The binder covers a mostly helical face of a DUF86 domain-containing protein, where small nonpolar side chains lie among acidic and aromatic ones, along with a neighboring loop. All structures and binding outcomes here are computed, and none comes from an experiment.

Target sequence: MTSPRERRSAREYLADMREAVHAARSFTTGVTFDEFRKNREKQYAVTHALEVIGEAAKQVPASVRDEYPDIPWRDIIGMRDRLIHGYFSINIERLWNTVRDDLPGLEERLGKK

Starting binder, a minibinder with three helices: SIRSTTIRLYRKYAEAAENDPDNDNPAFRAAVAALFRAAAEEVERVPEDDPERVFAIYFRLQEELERLYRREQ

Here is the predicted structure of the unmutated complex.
Amino acid sequence: MTSPRERRSAREYLADMREAVHAARSFTTGVTFDEFRKNREKQYAVTHALEVIGEAAKQVPASVRDEYPDIPWRDIIGMRDRLIHGYFSINIERLWNTVRDDLPGLEERLGKK
Amino acid sequence: SIRSTTIRLYRKYAEAAENDPDNDNPAFRAAVAALFRAAAEEVERVPEDDPERVFAIYFRLQEELERLYRREQ
């Protein structure tokens, strides 16, 4: 069902997800929530990393997603929309919680393959 | 890469802005689209070994968009 070209492209999209998850986590390493809340540059950096994660996930074919049943694909793809209200309204606490609570598990699941 | 996915995102956002069915101001739609397209071009010039510049471009893009949206109101 999945062509060799599609599987090669899927590996690239999975790598993009891994890279962006790692980047998002690194922006909050050694940072308290109070520091993050005051740092617009880090907030935007994390936001963009999450956009990349969601976009890359959209490109992964269903047959490849089935190889990662523990990854919540629908939630990841919809993640940006739940965190950003309009172009400039970021739910900072939810953004922080996503990176700290959800991304470690995602990074682990992506690394299993 | 983060770089290539970012370029794809910005081109999609430019087209969506240009064709926004909920905005009646074509000059505004064109201005937003132009910001996304300029950012995509800037990301295209980022070396593959320096992905942190992609995040800096995003930060500046968001500041530019904020200014444009405030003027529209």

Each trial makes its replacements in the working design, the best binder so far, and is compared with it.

Following R8I+L9P, the binder is predicted to bind far less tightly. No reliable pose emerges, so new contacts cannot be read. In the binder's first helix, R8 only grazes the target, while L9 rests against target E51, V52 and E55. Proline lacks the backbone NH a helix needs, making it the likelier culprit.

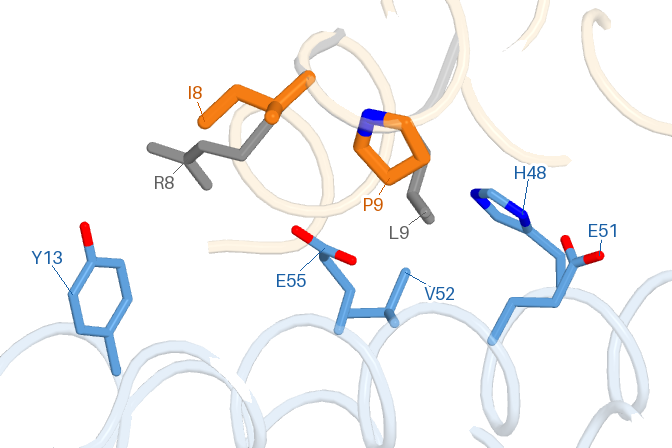
R8I+L9P, overlaid on the earlier pose near target E51, V52 and E55, with old side chains gray, new ones orange and target residues blue. These views use one predicted model apiece and draw its polar contacts as dashes; only those that persist from model to model count as bonds in the text.

The binder with I2W+E66Y falls far behind the working design in predicted binding. Again the pose is uncertain. Binder I2 fits against target E19, A20 and V52, where tryptophan may be too bulky. On the third helix, E66 forms a salt bridge with target R40 that tyrosine cannot make. Either change could be responsible.

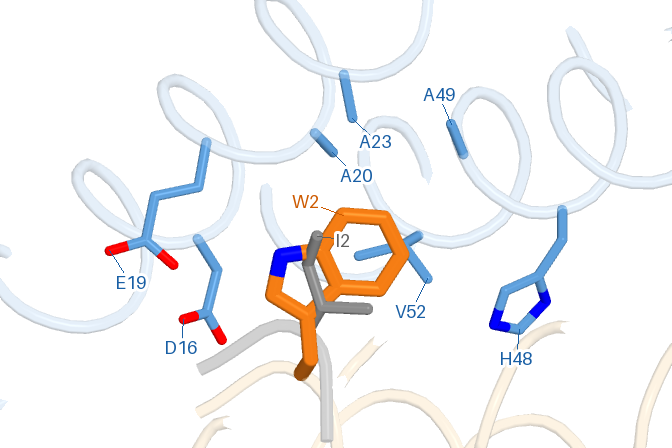
I2W beside target E19, A20 and V52.

It would seem that L9I+E63L leaves predicted affinity higher. Binder I9 meets the same target residues as leucine, E51, V52 and E55, while L63 brushes target R40, where glutamate had no lasting contact. Isoleucine may fit more snugly, but the contacts do not settle the cause. Both replacements are kept.

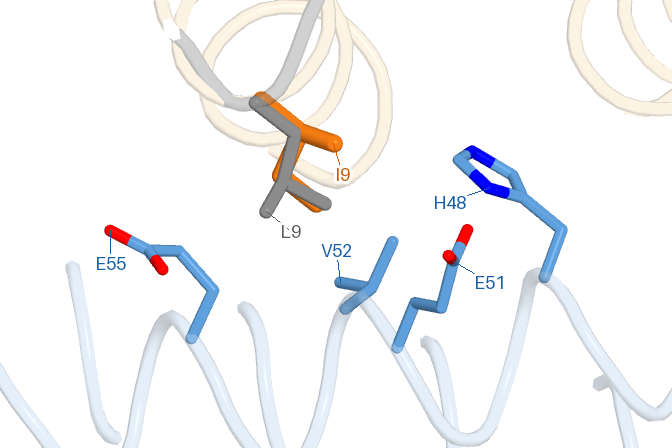
L9I against target E51, V52 and E55.

Carrying Y58F+L65F, the binder is impaired in modelled binding. On its third helix, F58 keeps target Y44, H48 and E51 and adds T47, while F65 reaches target Y87 as well as F88. The extra contacts do not explain the decline, though losing a hydroxyl near acidic E51 might matter.

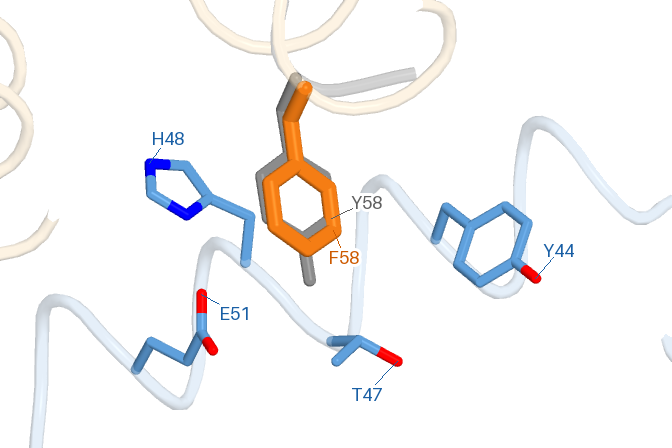
Y58F among target Y44, T47, H48 and E51.

As a result of S1R+K12R, predicted affinity decreases. The binder's first residue loses its backbone hydrogen bond to target D16 and lies against A15 instead. Binder R12 reproduces lysine's situation, bridging to target E55 but sitting close to the positive K58. The lost hydrogen bond is one possible cause.

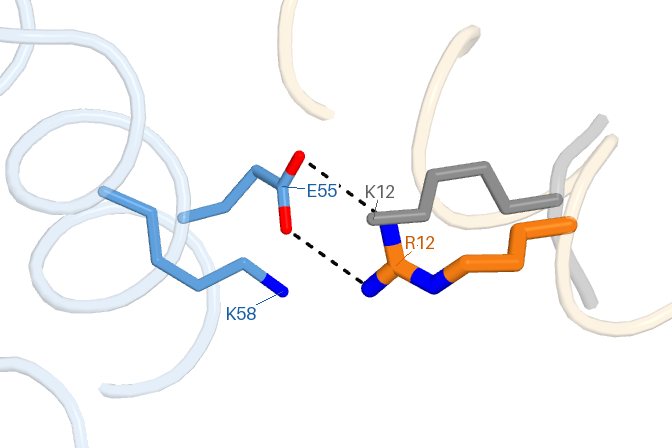
K12R near target E55 and K58.

Following S4M+F55M, the binder is expected to bind much more weakly. Binder position 4 loses only a glancing contact with target D16. Binder F55, on the third helix, occupies a pocket formed by target A23, F27, A45, H48 and A49, and methionine no longer reaches A23. A flexible chain probably fills this space less well than a flat ring.

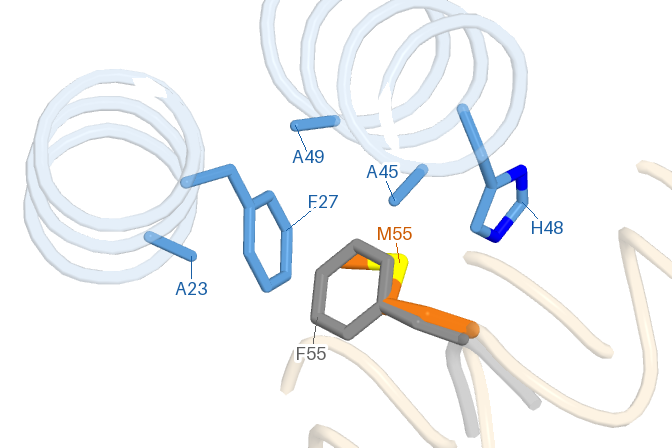
F55M among target A23, F27, A45, H48 and A49.

The binder with S4H+F55V greatly underperforms the working design in the predictions. Binder H4 now touches target Y13, but V55 retains only A45 from the pocket, and binder Y10 loses target H48. New hydrogen bonds to target Q59 and R80 apparently cannot make up for the underfilled pocket.

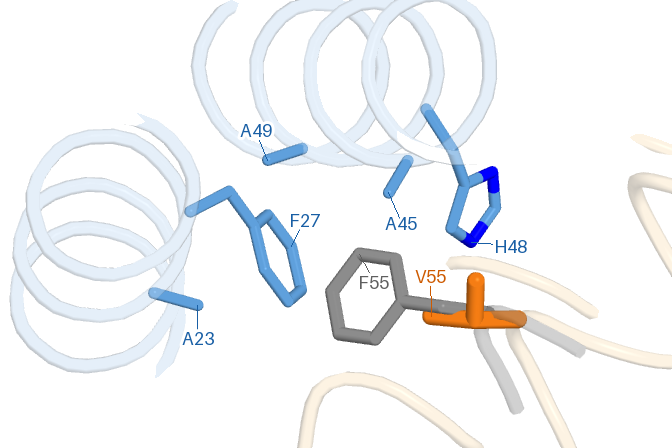
F55V with target A23, F27, A45, H48 and A49.

K12Q+Y13Q appears to leave computed affinity higher. On the first helix, binder Q12 trades the salt bridge with target E55 for a hydrogen bond and removes the positive charge beside target K58. Binder Q13 merely skims target E51, to which tyrosine was hydrogen bonded. Relief of charge repulsion plausibly helps, although the changes are not separated. Both join the working design.

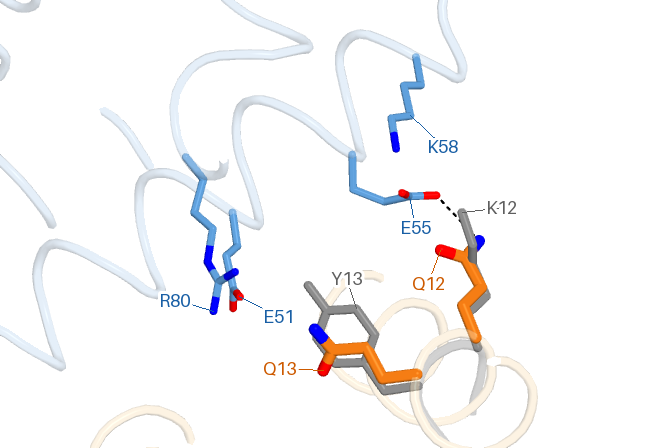
K12Q+Y13Q near target E51, E55, K58 and R80.

Carrying T5V+A30R+P51V+Q62M, the binder is improved in predicted binding. Binder V5 gives up threonine's hydrogen bond to target D16 but sits against D16, V52 and E55. Binder M62 lies on target Y44 as glutamine did, V51 grazes target E19, and position 30 stays out of contact. Greasier side chains beside target V52 and Y44 may help, but no single replacement can be credited. All four carry forward.

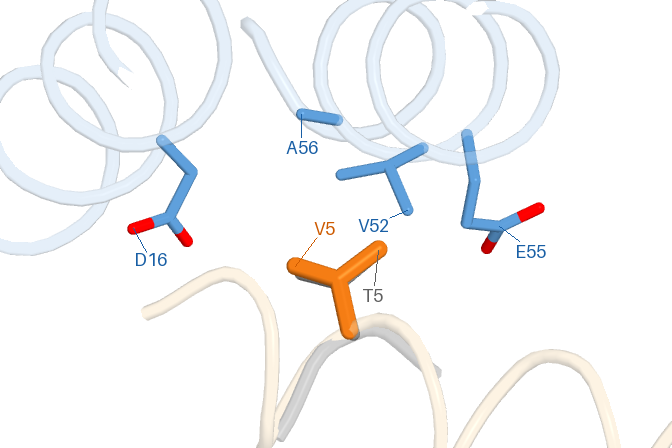
T5V beside target D16, V52, E55 and A56.

As a result of S1H+R8H+F55V+Y69V, modelled affinity drops. Binder H1 preserves the backbone bond to target D16, and H8 hydrogen bonds to target E55 instead of Y13, while binder Q12 loses its bond to E55. Binder V55 reaches only target F27 and A45, and V69 keeps target F88 but loses Y87. Shrinking two aromatic side chains is a likely cost.

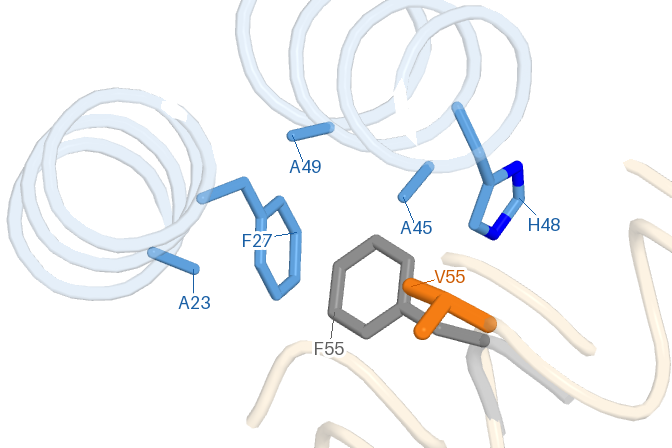
F55V in the pocket of target A23, F27, A45, H48 and A49.

Following Q13Y+F59R, the binder is predicted to bind less tightly. The restored binder Y13 hydrogen bonds to target E51 and R80, yet binder I2 loses its backbone bond to target E19. On the third helix, R59 keeps target E41 but loses the contact phenylalanine made with Y44. That ring contact may be worth more than the added polar bonds.

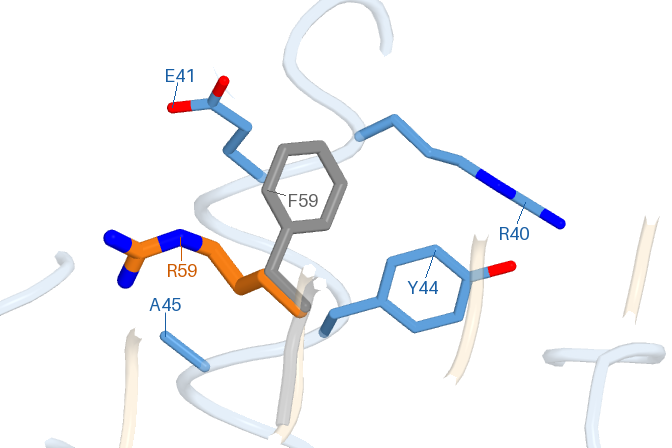
F59R near target R40, E41, Y44 and A45.

The binder with V5I+F36L roughly matches the working design in predicted binding. Binder I5 extends valine's contacts to target Y13 and A56, while L36, on the second helix, lets go of target Y87. The effects may cancel or both be small. Neither replacement is kept.

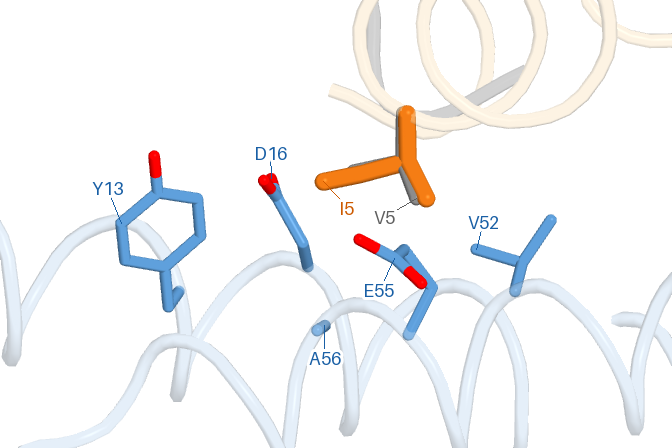
V5I among target Y13, D16, V52, E55 and A56.

It would seem that R45Q+Y69H leaves computed affinity about where it was. Binder position 45 stays clear of the target either way, and H69 touches the loop residues Y87 and F88 of the target just as tyrosine does. A smaller ring evidently can serve here. The working design is unchanged.

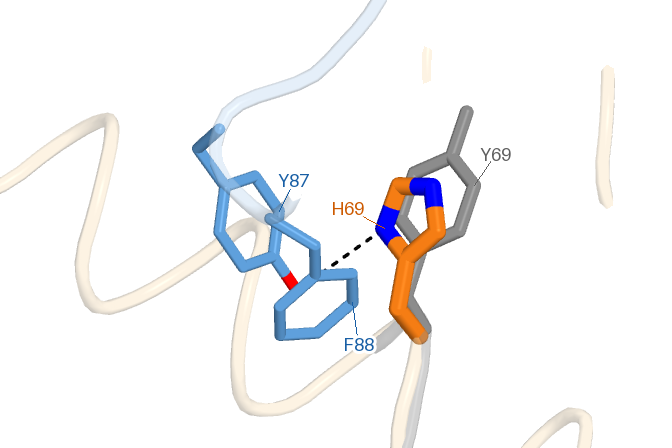
Y69H against target Y87 and F88.

Carrying I9N+F36M, the binder is weaker in modelled binding. Binder M36 maintains the contact with target Y87, but N9 loses target E51 and V52, keeping only E55. Its binder neighbors V5, R8 and Q12 all lose their hold on E55. This suggests that a nonpolar side chain at position 9 helps seat the first helix.

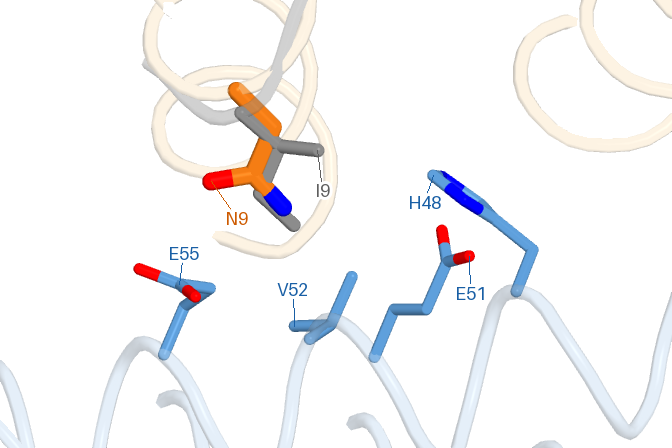
I9N near target H48, E51, V52 and E55.

As a result of F55H+Y69L, predicted affinity falls sharply. Binder H55 hydrogen bonds to target H48 but misses A23, and L69 loses target Y87. Elsewhere, binder Y10 leaves target H48 and Y58 gains a bond to target E51. Burying a polar ring in a largely nonpolar pocket is probably costly, though the loss at the loop may contribute.

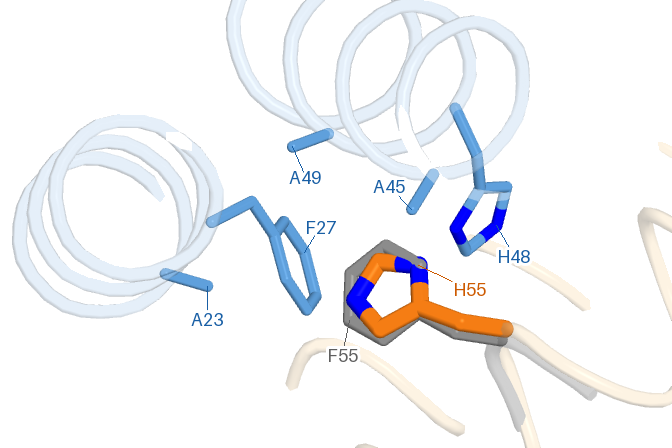
F55H among target A23, F27, A45, H48 and A49.

Following T6A+R8L+L65E+E66R, the binder is expected to bind less tightly. Binder A6 and L8 give up hydrogen bonds to target H48 and Y13, respectively, and E65 loses leucine's contacts with target Y87 and F88. Binder R66 still bonds to target Y44, but puts a positive charge beside R40 in place of a salt bridge. Hydrogen bonds gained by binder Y10 and Y58 seem not to offset these losses.

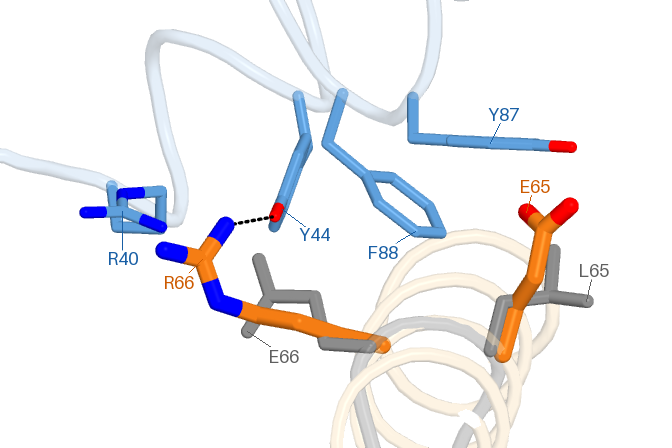
L65E+E66R near target R40, Y44, Y87 and F88.

The best design overall carries T5V+L9I+K12Q+Y13Q+A30R+P51V+Q62M+E63L. It is predicted to bind far better than the starting binder, with a confidently modelled interface.

Final sequence: SIRSVTIRIYRQQAEAAENDPDNDNPAFRRAVAALFRAAAEEVERVPEDDVERVFAIYFRLMLELERLYRREQ

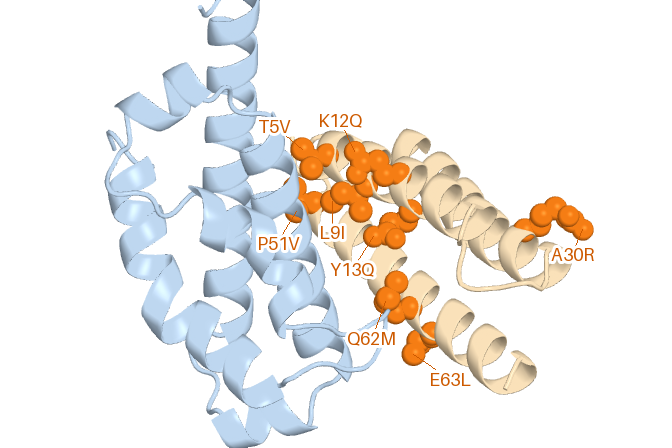
The final complex, with the target pale blue, the binder pale orange and side chains that differ from the start as orange spheres.

For this target, the predictions most consistently favor phenylalanine at binder position 55, filling the pocket between target A23, F27, A45, H48 and A49. Every variant with methionine, valine or histidine there fares worse, although each has other changes too. Along the first helix, they favor branched nonpolar residues at 2, 5 and 9 around target V52, threonine at 6 to bond with target H48, and neutral glutamine at 12, between target E55 and K58.

On the third helix, they favor Y58, F59 and M62 around target Y44, and glutamate at 66 opposite target R40. Target Y87 and F88 appear to suit leucine at binder position 65 and a ring, tyrosine or histidine, at 69. The changes to avoid, by these predictions, are proline or asparagine at 9, great bulk at 2, charged residues at 59 or 65, and positive charge facing target R40 or K58. Extra hydrogen bonds seem a poor trade for well-fitted nonpolar contacts.